# Mutating a minibinder against rhamnulokinase

A phenylalanine in a surface loop of rhamnulokinase, from Actinomycetes, lines a hydrophobic pocket near an exposed β-strand edge. A 68-residue minibinder pairs its first strand with that edge and lays its C-terminal loop across the pocket. None of these binders has been made or assayed; structures and outcomes are all computed.

Target: MRAWGDPDLGELLLAAARVPALRSVVDAGDAGFLAPGRMPERIAEACRASGQPVPETPAEVTRCILDSLALAHRAAVGEAQRLAGHPVDVVHVVGGGTRNALLCQLTADACGLPVVAGPTEAAALGNVLVQARAHGLVGDLAGMRRLVARTQSLTRYEPRGDPARWQGGAARLAHR

Starting binder: SAPERVLDLIERLRPGDVVIDYLDDFTEEDAEELAANPDIEVIESNGQLYFIRDGRVYVIPTRSRLDQ

Computed backbone of the complex, before any changes:
């Protein structure tokens, strides 16, 4: 999802938001999705194999991808809690996914946790870290995030809906 | 560099924070450089890379091409 700021992509994401949530999901970590190329065909094959509706329009494919990535993020946060030995309270998304508002919102919904997205550019993060060090804000990511919000674009997404719906989606991937 | 970005951010996290970073150009060499740091534990699980320092977790989703 390399061009999430493109106006044509914005129209696609609006259409994807209207596709029913969790209509079809695939395992983003599956070996079949590790190689580049022919992604819609690979998604269709996975949906057929699992008895789920096959995405046919660009919007349906896009929604399937975003729901599946949100489930992967839910699993990653759960694993992070296990590895860290304590609960996670906030998910921070940086880099290429930060401009995809639907993905960030779906991630918050899937995790049942707030998502803070930004900064979009890696160089902007580096500049903010330099400024934070100059202003003595070292060692406090929340303080640095507040500084970034005053100088950069950050977006906070609150979890919505019933997290149990996402547990149902996760269960579909476990029964493949 | 990608290893410097990970190191700079991970030491500033609170225990209740997790970062998901979509790095397009993260390589096995970058992961090896991070793994060589004695303060960093690197774990691969379910197609994701986890970098852990003192209970702080940084996630790089580098195993799936679905998001590309």
């Amino acid at each position: 999802m390399r061009a999430w700021g493109d106006p044509d992509l914005g129209e696609l994401l609006l259409a994807a938001a209207r596709v029913p949530a969790l209509r079809s999901v695939v395992d983003a970590g599956d070996a079949g999705f590790l190689a580049p190329g022919r992604m819609p065909e690979r998604i269709a094959e996975a949906c057929r194999a699992s008895g789920q509706p096959v995405p046919e329009t660009p919007a349906e494919v896009t929604r399937c991808i975003l729901d599946s990535l949100a489930l992967a993020h839910r699993a990653a946060v759960g694993e992070a809690q296990r590895l860290a030995g304590h609960p996670v309270d906030v998910v921070h998304v940086v880099g290429g996914g930060t401009r995809n508002a639907l993905l960030c919102q779906l991630t918050a919904d899937a995790c049942g946790l707030p998502v803070v997205a930004g900064p979009t550019e890696a160089a902007a993060l580096g500049n903010v870290l330099v400024q934070a060090r100059a202003h003595g804000l070292v060692g406090d990511l929340a303080g640095m995030r507040r500084l970034v919000a005053r100088t950069q674009s950050l977006t906070r997404y609150e979890p919505r809906g019933d997290p149990a719906r996402w547990q149902g989606g996760a269960a579909r991937l476990a029964h493949r | 560099s990608a290893p410097e970005r990970v190191l700079d951010l991970i030491e500033r996290l609170r225990p209740g924070d997790v970062v998901i970073d979509y790095l397009d150009d993260f390589t096995e060499e970058d992961a090896e450089e991070l793994a060589a740091n004695p303060d960093i534990e690197v774990i691969e699980s379910n197609g994701q890379l986890y970098f852990i320092r003192d209970g702080r977790v940084y996630v790089i989703p580098t195993r799936s091409r679905l998001d590309q």

Each candidate carries binder mutations and is compared with its parent, the best design so far.

## Leu9→Gln

Leu9, in the binder's first helix, rests against target Leu125. With glutamine, computed binding goes down. Gln9 only grazes target Val94, and binder Leu13 and Asp17 leave target Leu141. A polar amide probably suits this greasy surface poorly.

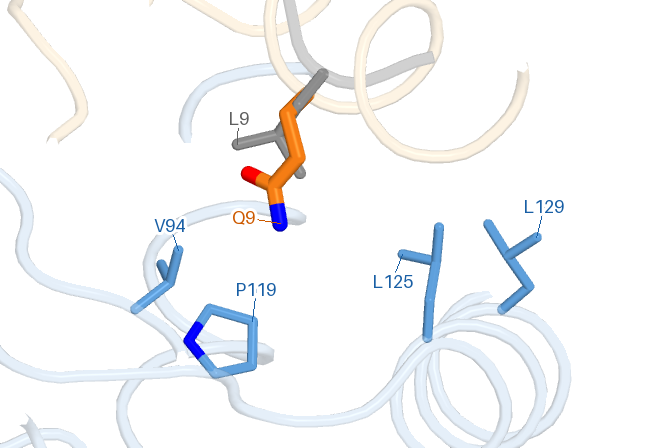
Leu9→Gln, with the old side chain gray, the new one orange, and target residues including Val94 and Leu125 blue. Only one of the repeated predictions is pictured each time, with dashes for its possible hydrogen bonds; a bond that most other predictions lack is treated as absent in the text.

## Val57→Ile/Arg65→Trp/Leu66→Ile

Strand residue Val57 touches target Ala80 and Ala84. Arg65 follows the target loop from Phe33 to Pro36, while Leu66 fills the pocket formed by target Ala28, Phe33, Met39, Ile43 and Ile65. The result is a predicted loss. Ile57 keeps its partners, but the pose shifts: Trp65 takes the pocket and Ile66 leaves it. Losing Arg65's hydrogen bonds to the loop may contribute.

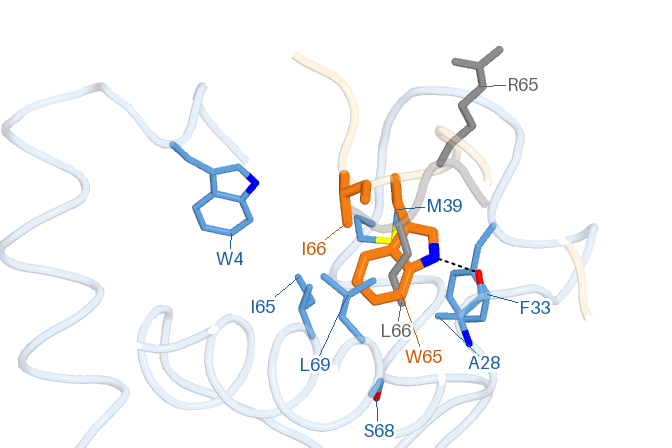
Arg65→Trp/Leu66→Ile with target Trp4, Phe33 and Met39.

## Leu13→Met/Asp21→Leu/Val57→Trp/Leu66→Phe

The original residues touch target Leu141, Val94, Ala80 and the pocket, respectively. The modelled interaction gets much weaker. Met13 has no stable partner, Trp57 reaches target His86, and binder Pro15 loses that histidine. Crowding by tryptophan is a possible cause, though it is not isolated.

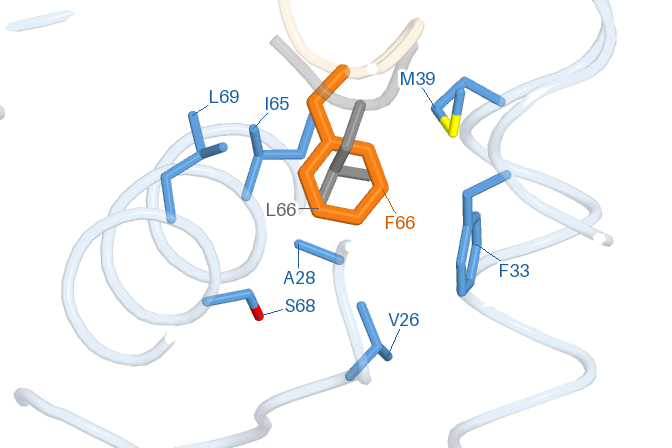
Leu66→Phe with target Phe33, Met39 and Leu69.

## Arg12→Lys/Asp21→Phe/Ile43→Glu

Helix residue Arg12 contacts target Met144 and the Leu141 backbone; in the binder's strands, Asp21 touches target Val94 and Ile43 touches target Leu83. Computed binding drops sharply. Lys12 loses the backbone hydrogen bond, while the other positions keep their partners. Placing charged glutamate against leucine may be part of the cost.

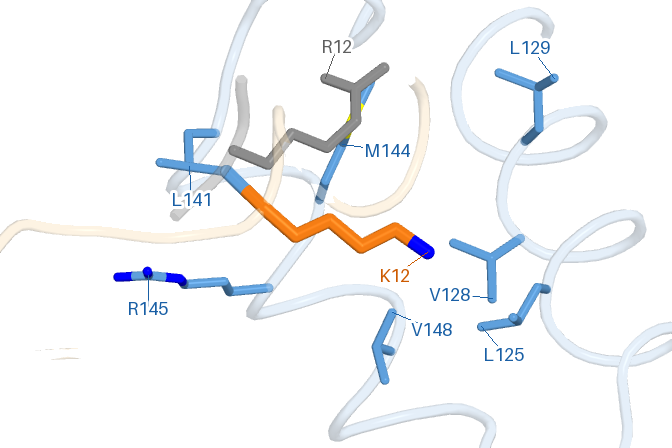
Arg12→Lys with target Leu141, Met144 and Arg145.

## Leu66→Phe

Here the pocket-filling Leu66 changes alone. Predicted affinity is about the same, and the parent stays. Phe66 adds target Val26 and Leu69 but gives up target Ile43. The pocket apparently accepts the ring, so this mutation by itself is unlikely to explain the earlier loss.

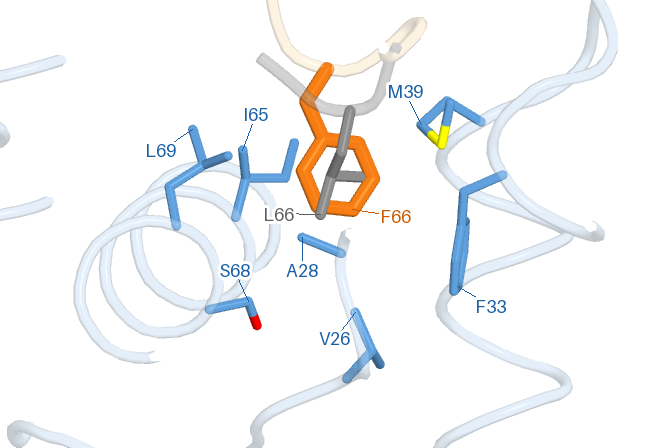
Leu66→Phe with target Val26, Phe33 and Leu69.

## Asp17→Glu/Glu28→Asp/Ser64→Thr

Asp17, on the pairing strand, hydrogen-bonds to target His92, and loop residue Ser64 to the backbone of target Ala28. Glu28, in the second helix, has no lasting target contact. The combination is expected to enhance affinity and becomes the parent. Those hydrogen bonds persist, and Glu17 now lies against target Val90. Its longer reach may help, but the credit cannot be divided.

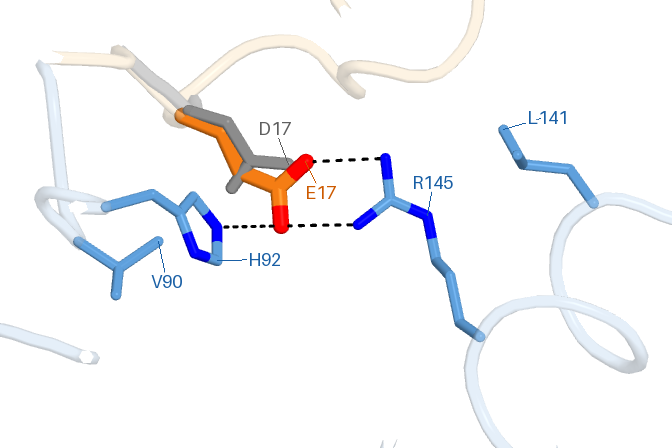
Asp17→Glu with target Val90, His92 and Arg145.

## Gln48→Asn

Gln48, in the third strand, hydrogen-bonds to the backbone of target Ala72. Shortening it brings a predicted gain, which is carried forward. Asn48 merely brushes target Ala76, but binder Leu23 now meets target Val94, Gly95 and Glu121. The benefit may be indirect, through a change in how the binder sits.

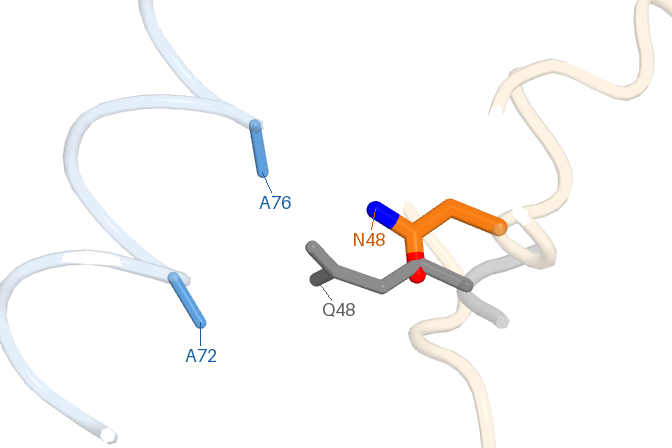
Gln48→Asn with target Ala72 and Ala76.

## Asp8→Val/Arg12→Ile/Val19→Gln/Gly55→Asn

Asp8 touches target Leu129, and Arg12 target Val138 and Met144. Val19 skims the target strand, while Gly55's backbone hydrogen-bonds to target His86. The predicted loss is large. This candidate cannot be placed reliably on the target, so contacts offer no explanation.

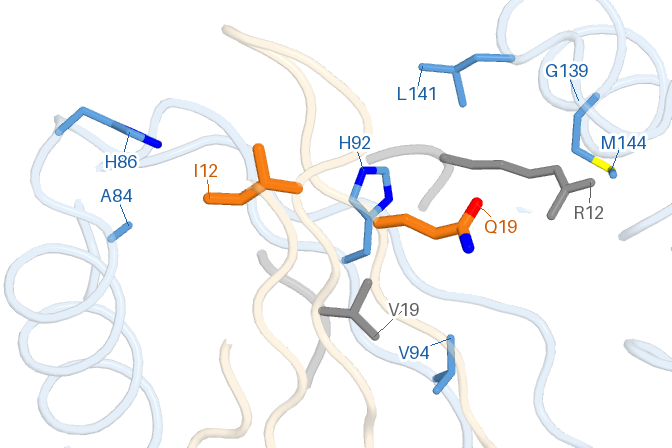
Arg12→Ile/Val19→Gln laid onto the parent's pose, with target His92, Val94 and Met144.

## Ile20→Leu/Arg63→Pro/Asp67→Ala

Ile20, on the pairing strand, sits against target Val91. In the terminal loop, Arg63 grazes target Leu34, and Asp67 touches target Met1 and Leu69. The modelled interaction gets weaker. Leu20 keeps its backbone pairing and adds target His73 and Val77, but binder Arg5 and Arg12 lose contacts. Leucine may suit the strand less well than β-branched isoleucine, although the loop changes too.

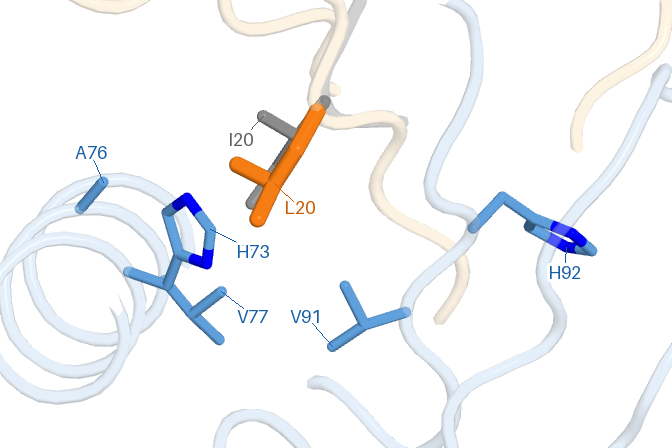
Ile20→Leu with target His73, Val77 and Val91.

## Arg12→Trp/Gly16→Ile/Glu17→Asn/Leu66→Trp

Arg12 rests on target Val138 and Met144, and Gly16 pairs with the backbone of target Asp89 and Val90. Glu17 hydrogen-bonds to target His92 and forms a salt bridge with target Arg145; Leu66 occupies the pocket. Computed binding falls steeply. Both tryptophans find packing partners, but Ile16 loses the Val90 bond, and Asn17 keeps neither polar interaction. Fraying at the start of the strand is a plausible reason.

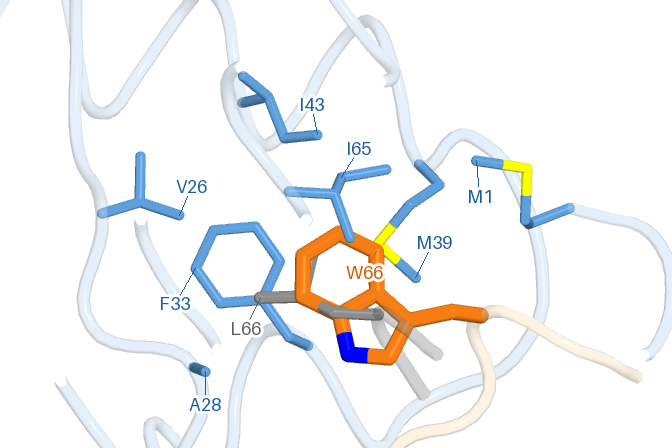
Leu66→Trp with target Phe33, Met39 and Ile43.

## Ile10→Leu/Asn46→Asp/Arg63→Pro/Asp67→Ala

Ile10, in the first helix, and Asn46, in a loop, make no persistent target contact. Arg63 skims target Leu34, and Asp67 meets target Met1 and Leu69. Computed binding goes up, making this the parent. The new side chains hardly engage the target, yet binder Val19, Ile52 and Thr62 pick up target Val94, Ala84 and Gly29, respectively, suggesting an indirect effect. Pro63 and Ala67 also accompany Ile20→Leu above, which casts suspicion on Leu20 without isolating it.

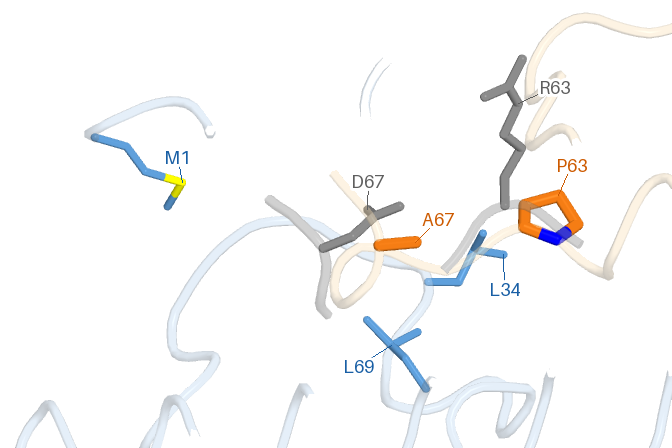
Arg63→Pro/Asp67→Ala with target Met1, Leu34 and Leu69.

## Val18→Thr

Val18 touches target Ala80 and Val88, and its backbone pairs with target Val90 and His92. The modelled interaction is essentially unchanged, so valine stays. Thr18 loses Ala80 but retains the rest, probably because its branched shape resembles valine's.

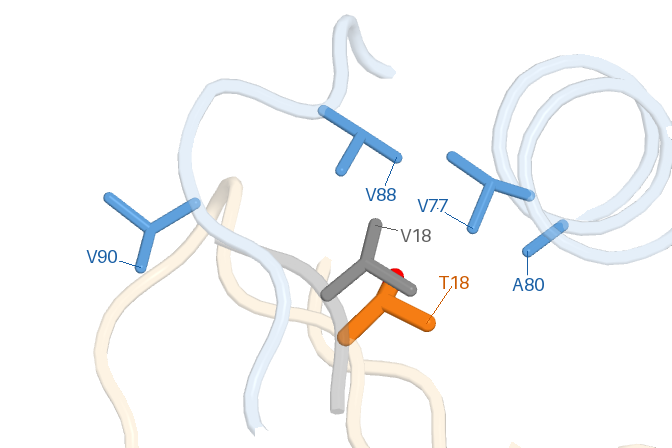
Val18→Thr with target Ala80, Val88 and Val90.

## Ile20→Tyr

Ile20 nestles against target His73 and Val91. Tyrosine is expected to reduce affinity greatly. The backbone pairing survives, but the ring trades Val91 for target Ala76. The space between the target's strand and helix seems to suit a compact aliphatic group better than a long, polar-tipped ring.

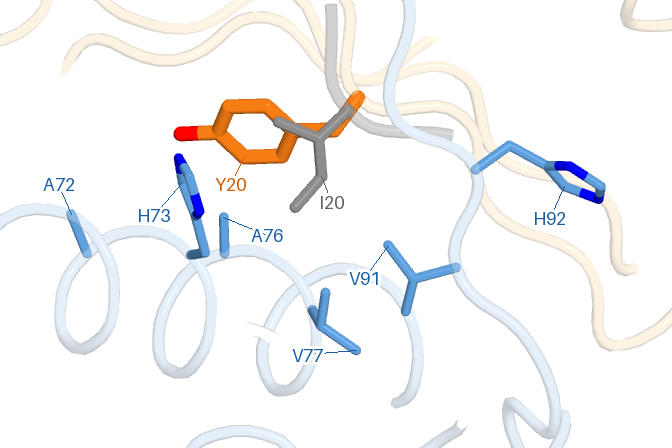
Ile20→Tyr with target His73, Ala76 and Val91.

## Asp8→Ile/Gly16→Leu/Ile20→Trp/Arg65→Phe

Asp8 touches target Leu129, Gly16 and Ile20 pair along the target's strand edge, and Arg65 holds the target's Phe33 loop. A large predicted loss follows. Leu16 drops the bond to target Val90, as Ile16 does, and Phe65 swings into the pocket like Trp65. Trp20 touches more of the target but may be too bulky. Any of these could contribute.

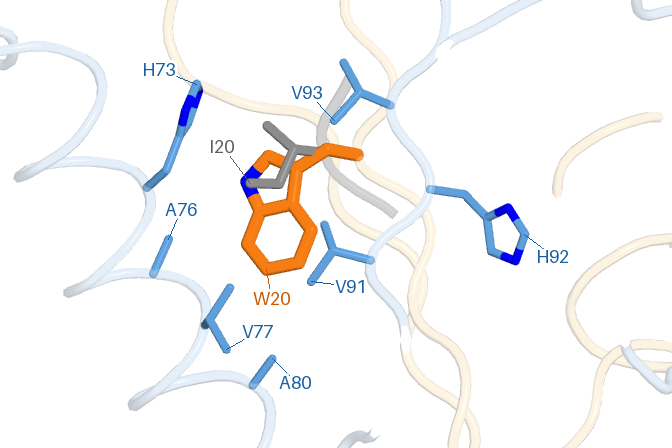
Ile20→Trp with target His73, Val77 and Val91.

## Thr64→Val

Thr64 hydrogen-bonds to the backbone of target Ala28. Replacing its hydroxyl with a methyl sends computed binding down. Val64 leans on target Ala28 and Leu69, but that packing apparently cannot repay the missing hydrogen bond.

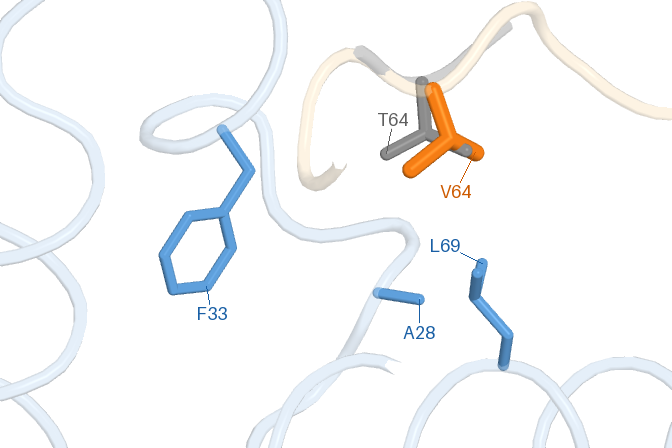
Thr64→Val with target Ala28, Phe33 and Leu69.

## Arg65→Met

Arg65 stretches along the target loop, bonding to Phe33 through its backbone and to Leu34 through its side chain. Predicted affinity holds about level, and the parent is retained. Met65 loses the Leu34 hydrogen bond but keeps the backbone bond and the packing, suggesting that a long, flexible shape matters more than charge.

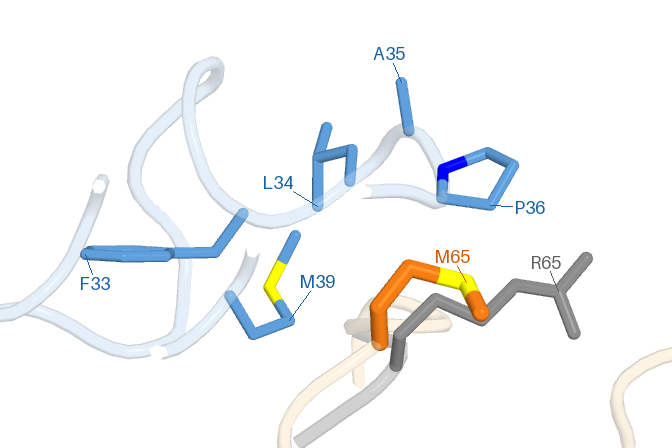
Arg65→Met with target Phe33, Leu34 and Pro36.

## The resulting design

The best design carries Ile10→Leu/Asp17→Glu/Glu28→Asp/Asn46→Asp/Gln48→Asn/Arg63→Pro/Ser64→Thr/Asp67→Ala. Its predicted binding is far stronger than the starting binder's, and its interface is modelled with confidence.

Final binder: SAPERVLDLLERLRPGEVVIDYLDDFTDEDAEELAANPDIEVIESDGNLYFIRDGRVYVIPTPTRLAQ

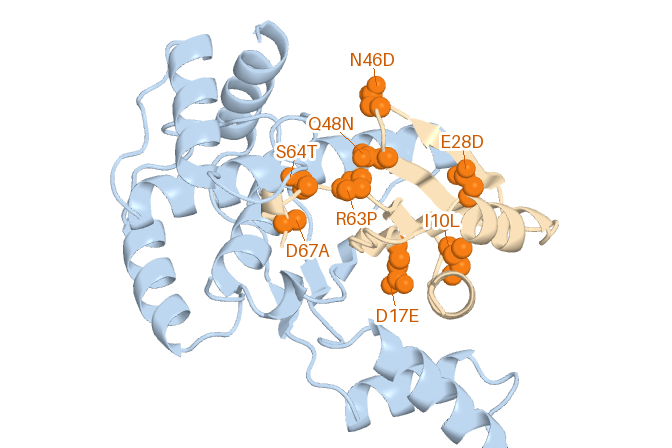
The whole complex, with the target pale blue, the binder pale orange and side chains that differ from the start as orange spheres.

## What the predictions favor

The predictions favor a binder whose residues 16 to 20 pair with the target from Asp89 to Val94. Isoleucine is preferred at 20, where tyrosine alone is very costly. Position 18 accepts valine or threonine. Glycine at 16 preserves the backbone pairing, and glutamate at 17 reaches target Arg145, though neither position is varied alone.

At the target's Phe33 pocket, they favor a hydroxyl at binder position 64, a flexible arginine or methionine at 65, and leucine or phenylalanine at 66. Elsewhere in the binder, they prefer hydrophobic leucine at 9 and the shorter asparagine at 48.

The clearest things to avoid are glutamine at 9, tyrosine at 20 and valine at 64. Bulky residues at 16 and aromatic rings at 65 are also suspect, although they appear only alongside other mutations.